Substitutions in a nanobody against a HAD-IA family hydrolase

Target, a HAD-IA family hydrolase from Spirochaetales: MKKPISLLALDYGGVVVGFIQDEDLEAMSRLAGLDYPTFTERYWKHRSDFDRDRYTLDEYWQLVTGEKNPPVDALASLDLAGWSRVDRKIIRWAEGLKERGLKLALLSNMATPTYEALQKDEHWPTFFDYYIISGVLKVNKPDGAIYEHLIAVSDTKPSEILFIDDLMRNVQTAQAAGMHAIRYRGMDVLKCILKDEYPSLV

Starting nanobody: QVQLQESGGGLVQAGGSLRLSCAASGSSSSLSYMGWYRQAPGKEREFVAAIINENRIIYADSVKGRFTISRDNAKNTVYLQMNSLKPEDTAVYYCAVDLDDPDDREYWGQGTQVTVSS

Predicted complex (target, then binder):
Amino acid sequence: MKKPISLLALDYGGVVVGFIQDEDLEAMSRLAGLDYPTFTERYWKHRSDFDRDRYTLDEYWQLVTGEKNPPVDALASLDLAGWSRVDRKIIRWAEGLKERGLKLALLSNMATPTYEALQKDEHWPTFFDYYIISGVLKVNKPDGAIYEHLIAVSDTKPSEILFIDDLMRNVQTAQAAGMHAIRYRGMDVLKCILKDEYPSLV
Amino acid sequence: QVQLQESGGGLVQAGGSLRLSCAASGSSSSLSYMGWYRQAPGKEREFVAAIINENRIIYADSVKGRFTISRDNAKNTVYLQMNSLKPEDTAVYYCAVDLDDPDDREYWGQGTQVTVSS
């Protein structure tokens, strides 16, 4: 017997769009004038704080490059491009569920300037009912507060929410908040899990 | 840090069997996902089989009943027993694993060729 799910929540990076790839980071490192390992270490080191709006766009790139006046617009453009390869299979699936009456939420660790830039992209998914963005809220996954916010704004019981994220820690903390959650590894794997555990969502 | 080595591929006649192995080294962390994928020439890589969190085994429809995935935790190794092989199973087979480390994404092997002759 399958429990009713009334809201699907999706991560953005690594789910709706592909995860940033080595070649994207290599291009940014060349632009920054840093070797790839140094650039990549700093890119990720400061990313969580950037995603919760602890830094402005300029400050983030200053920290990553170590430069007072880095080429912010060019770096930000390459960064945005690295997170822009849309996964149309999961989008079509989510749209189908919305047509069947499910609510949809995007739940993403994303800085406000990134969110604003993505909204101008023609491929930005406009079909979500709720956009839960860490930069806007100043709190990231896996902090419990972001899940509590999703529950509150959507007026949906945690037991009726299915959350899909490519990071295990985010999945585990969503489960601790009482939600259903699946770690994303591509649509083929997701379909197999859905057939077994959530057949109404297939 | 994690290194994956696939083995067990080769040439086999249709109807035959092969057993693939994927040995994981370079980490003391538990594996939360151990999966097999394959890629035929000119096609996209596709899912074959996986073990998720030790207890959940899933298969692609195209291999159900013919392939069996299993693991040996002591050796940090995942196996794919492939029976009743068909020419359509010809591909490079890749293993992929995840750790319980939130900073790790996934690790992929270099692949092993399986060729099924008619």

The site centres on the target's helical residues V189, C192 and I193, bordered by charged side chains such as R183, R185, K195 and E197. The starting binder lays F47, I52 and I58 against this nonpolar patch and Y33 against R185, while its R56, D61 and D98 form salt bridges around the edge. Numbering is sequential along each chain and follows no antibody scheme.

Every structure and binding outcome here is computed, not measured. Each mutant is compared with the parent sequence, meaning the best design up to that point.

1. Is binding gained or reduced with R56→S/I58→L? Prediction: reduced. In the parent, these CDR2 residues form a salt bridge with the target's E197 and lean on its C192, respectively. The mutant cannot be placed reliably. Serine is too short and uncharged to keep the bridge, a plausible cause, although neither substitution is tested alone.

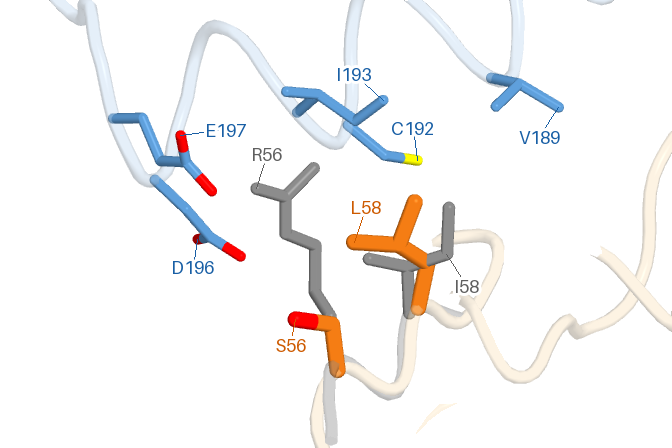
R56→S/I58→L laid onto the parent's pose near target C192 and E197, with old side chains gray, new ones orange and target residues blue. The close-ups each come from a single predicted structure, whose polar contacts are dashed; some don't hold up in repeat predictions, and the text doesn't count them.

2. How does E106→R affect recognition of the target? Prediction: recognition looks essentially the same. The CDR3 glutamate has no steady partner, and arginine only grazes the target's R185, while binder D98 stops resting against that residue. The starting sequence remains the parent.

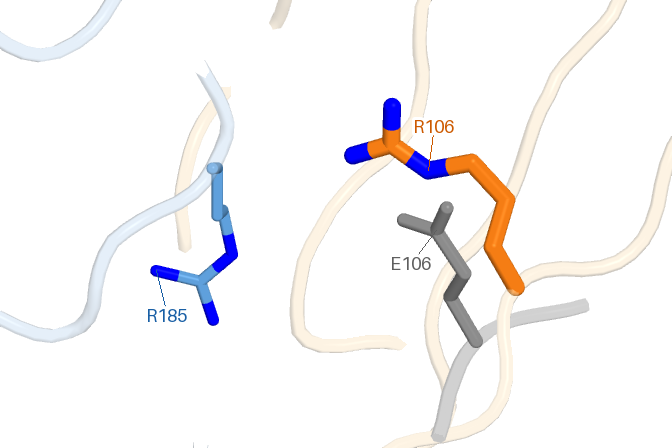
E106→R beside target R185.

3. Is Y33→R likely to make the binder stickier? Prediction: no, likely less sticky. The CDR1 tyrosine lies against the target's R185, and without it no dependable pose emerges. An aromatic face suits arginine's flat, charged tip, whereas a second arginine may be repelled.

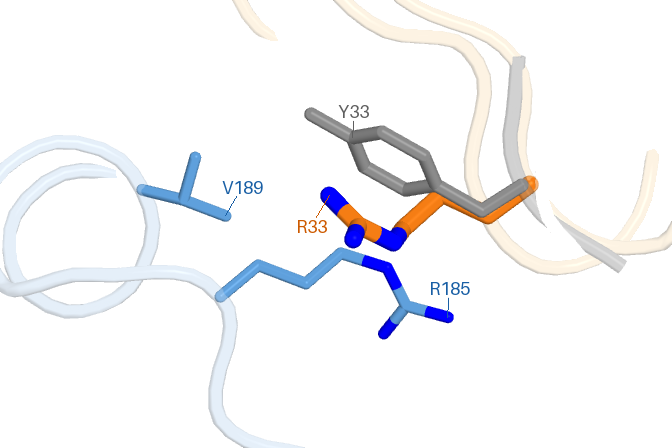
Y33→R laid onto the parent's pose, with target R185 and V189.

4. Is binding better after Y33→R/Y59→K, or not? Prediction: it is worse. Y59, in CDR2, only brushes the target's C192, and the mutant's placement is again uncertain. Removing the ring beside R185 already does harm alone, so this says little about the lysine except that it offers no rescue.

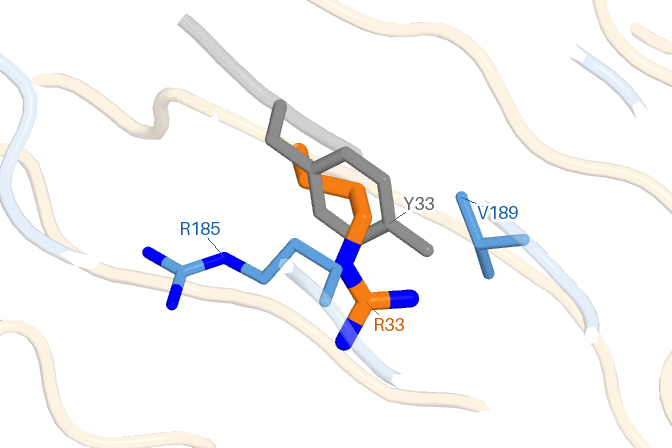
Y33→R, from the double mutant, near target R185 and V189.

5. What is the likely effect of D103→F? Prediction: a gain in binding. The CDR3 aspartate has no lasting contact, but phenylalanine settles against the target's F19 and W44, probably burying aromatic surface that a small charged group cannot use. Elsewhere, binder N53 meets M168, I58 meets I193, and E106 forms a salt bridge with R185. This mutant becomes the parent.

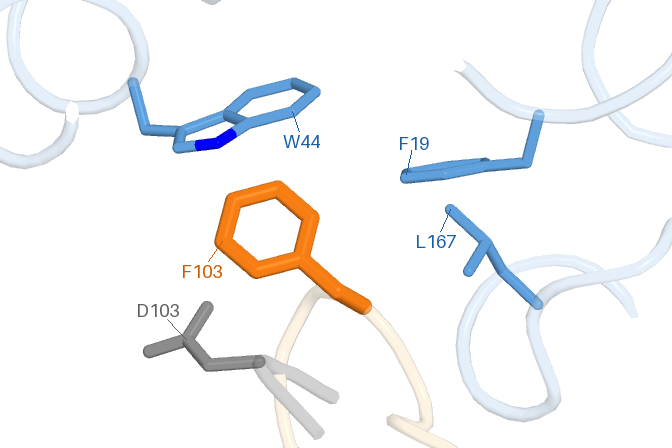
D103→F with target F19, W44 and L167.

6. Is binding gained or reduced with N53→Q/Y59→I? Prediction: greatly reduced. These CDR2 substitutions lengthen the side chain resting on the target's M168 and remove the ring skimming C192. The mutant has no trustworthy pose, so either change, or both, could be responsible.

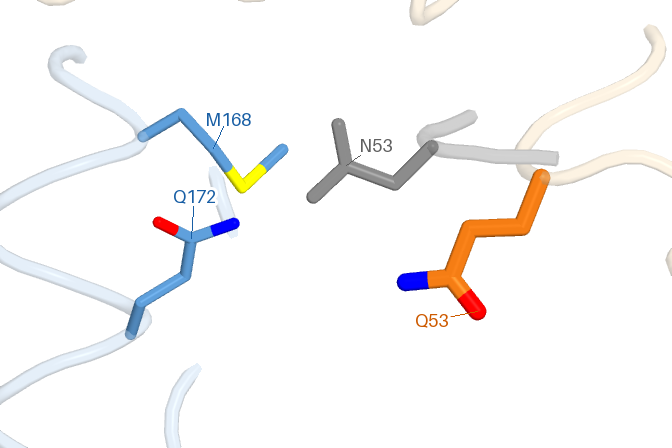
N53→Q near target M168 and Q172.

7. What does P102→D do to recognition? Prediction: it stays about the same. The CDR3 proline lightly touches the target's L167 and R169, while aspartate finds no steady partner. The pose shifts, and the binder loses its S32 hydrogen bond to R183 along with the N53 contact with M168 and the I58 contact with I193. Why these losses cost so little is unclear. The parent is kept.

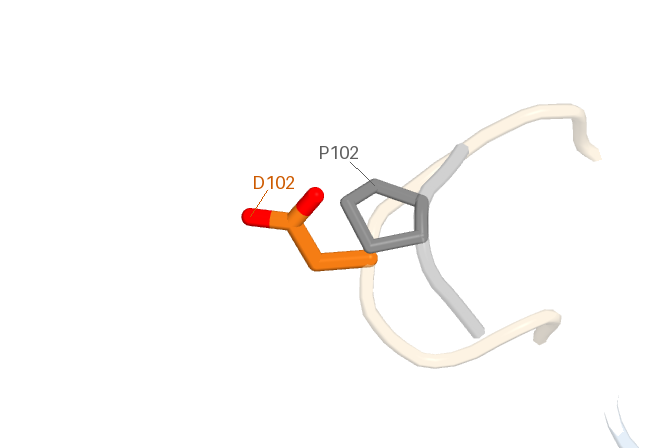
P102→D, with the old binder laid onto the new pose and no target residue close enough to draw.

8. Is S32→Y likely to make the binder stickier? Prediction: no, likely much less sticky. The CDR1 serine hydrogen-bonds to the target's R183, and the tyrosine mutant cannot be positioned with confidence. Since the previous mutant sheds that bond without penalty, crowding by the large ring seems the likelier cause.

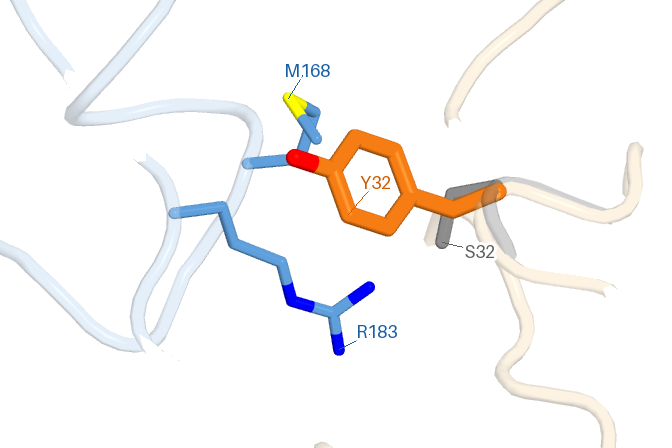
S32→Y laid onto the parent's pose, with target M168 and R183.

9. Is binding better after P102→E, or not? Prediction: much better. Like proline, glutamate only skirts the target's L167 and R169, and the binder's S32 loses its hydrogen bond to R183. The contacts do not explain the gain. This mutant becomes the parent, carrying E102 and F103.

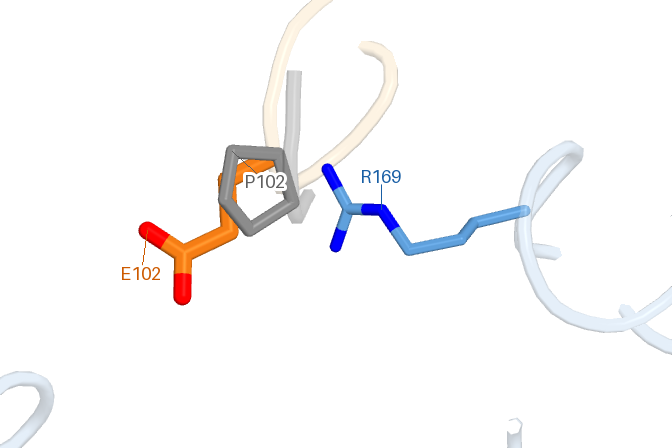
P102→E beside target R169.

10. What is the likely effect of R56→L/E102→Q? Prediction: a large loss in binding. R56 lies against the target's I193 and bridges to E197, whereas leucine just grazes D196 and E197. Q102 keeps only a faint touch on R169. Binder I52 gains contact with I193, but N53 leaves M168 and I58 leaves V189. Losing a positive charge beside two acids is a reasonable suspect, though the glutamine may contribute.

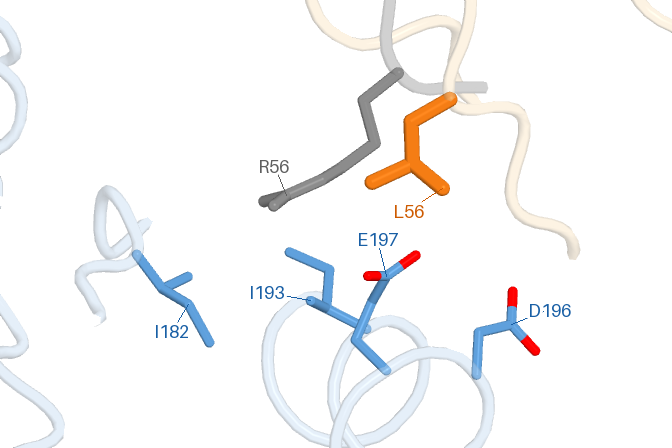
R56→L near target I193, D196 and E197.

11. Is binding gained or reduced with E102→R? Prediction: neither; it is about unchanged. Arginine trades faint contacts with the target's L167 and R169 for a place against W44 and a hydrogen bond to its backbone. Opposite charges thus serve about equally here, and short aspartate does no better than proline, so length may matter more than charge. The parent keeps E102.

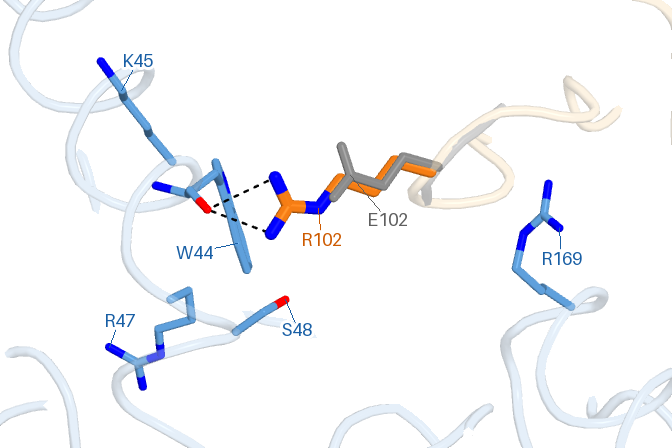
E102→R with target W44, R47 and R169.

12. How does recognition respond to I52→N/Y59→K? Prediction: it suffers badly. In CDR2, I52 sits lightly among the target's M168, V189 and I193, and Y59 skims C192. No reliable pose is found for the mutant. A polar amide may suit those greasy neighbours poorly, but the lysine's share cannot be separated.

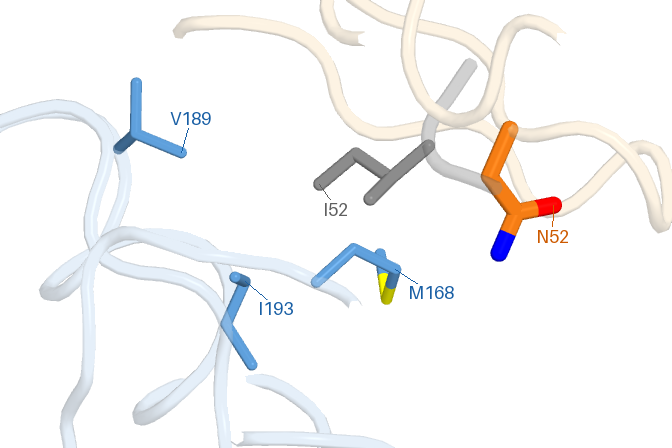
I52→N among target M168, V189 and I193.

13. Is Y33→N likely to make the binder stickier? Prediction: no, likely far less sticky. The ring against the target's R185 gives way to a short amide, and the pose becomes uncertain. Asparagine is neutral, so repulsion cannot be the whole story at this position; the missing ring probably matters.

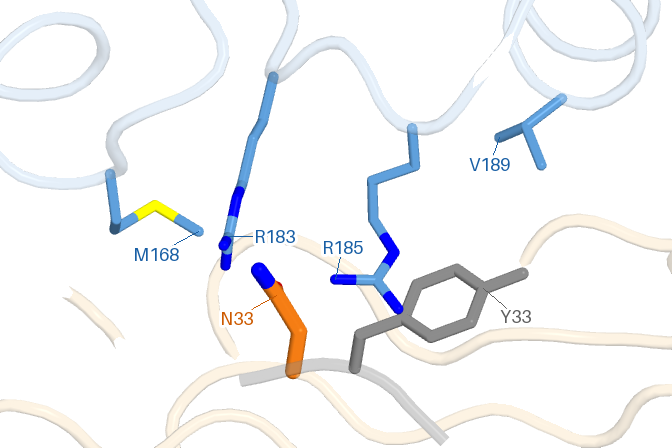
Y33→N near target R183, R185 and V189.

14. Is binding better after Y33→M, or not? Prediction: it is much worse. Methionine still lies against the target's R185, and the backbone of binder D104 gains a hydrogen bond to R183. However, framework Y37 loses its hydrogen bond to R185, and I58 leaves V189. A flexible chain seems unable to support the surrounding contacts as tyrosine does.

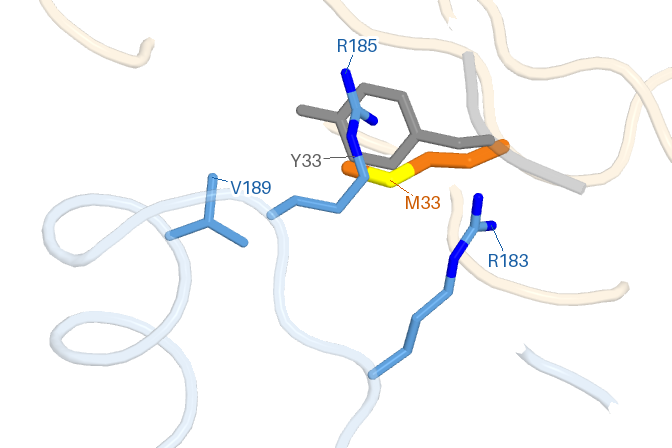
Y33→M with target R183, R185 and V189.

15. What is the likely effect of Y33→W/D101→G? Prediction: a large loss in binding. Tryptophan reaches the target's V189 as well as R185, while glycine gives up the slight CDR3 contact with R169. Binder Y37, N53 and I58 lose their holds on R185, M168 and V189, respectively. The bigger ring may displace its neighbours, or glycine may loosen the loop.

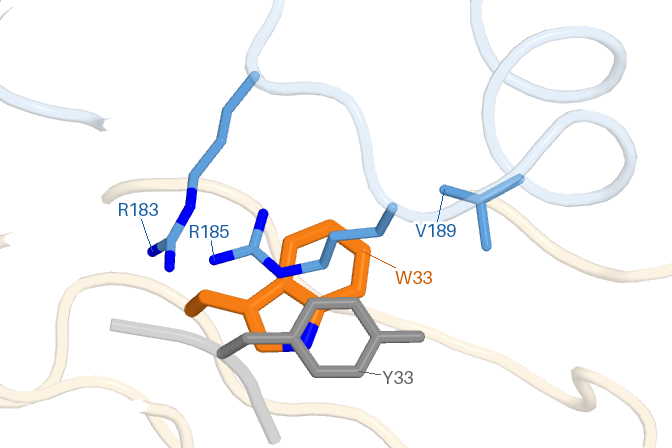
Y33→W with target R183, R185 and V189.

16. Is binding gained or reduced with N53→E/I58→L? Prediction: gained. Glutamate keeps the contact with the target's M168, and leucine retains I193 while exchanging V189 for C192. Binder Y33 now reaches V189, F47 meets D188, and framework E44 bridges to K89, although K64 loses its bridge to D196. The binder may sit more snugly along the helix, but neither substitution can take the credit alone. Both are kept.

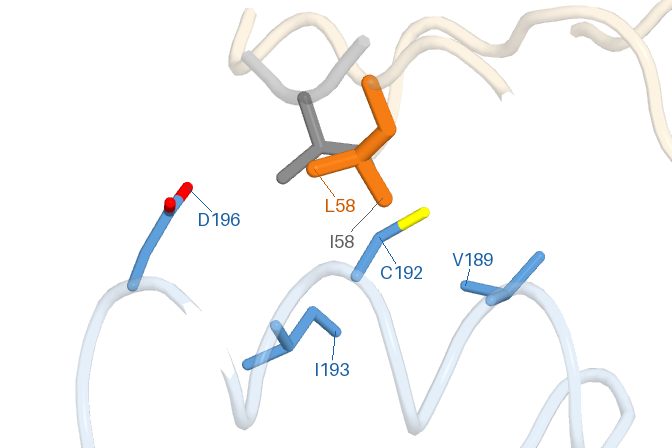
I58→L with target V189, C192, I193 and D196.

The best design carries N53→E/I58→L/P102→E/D103→F. It has a confidently modelled interface and is predicted to bind far better than the starting nanobody.

Final sequence: QVQLQESGGGLVQAGGSLRLSCAASGSSSSLSYMGWYRQAPGKEREFVAAIIEENRILYADSVKGRFTISRDNAKNTVYLQMNSLKPEDTAVYYCAVDLDDEFDREYWGQGTQVTVSS

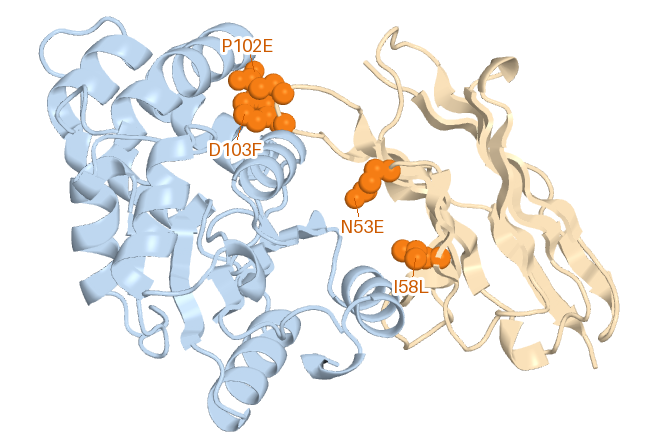
The whole final complex, with the target pale blue, the binder pale orange and side chains that differ from the start as orange spheres.

For this target, the predictions favor nonpolar cover over V189, C192 and I193, supplied by binder F47, I52 and L58, and an aromatic ring at binder position 103 against F19 and W44. The target's R183 and R185 take acidic partners: binder D98 pairs with both and E106 with R185, which also has Y33 alongside and a hydrogen bond from Y37. Around the rim, binder R56 pairs with D196 and E197, D61 with K195, E44 with K89, and R105 with D22, while E53 rests on M168. Position 102 does best with a long side chain, glutamate or arginine.

The predictions argue against replacing binder Y33 or putting a bulky ring at position 32. They also counsel keeping R56, I52 and Y59, with less certainty, because those residues are only ever changed alongside another.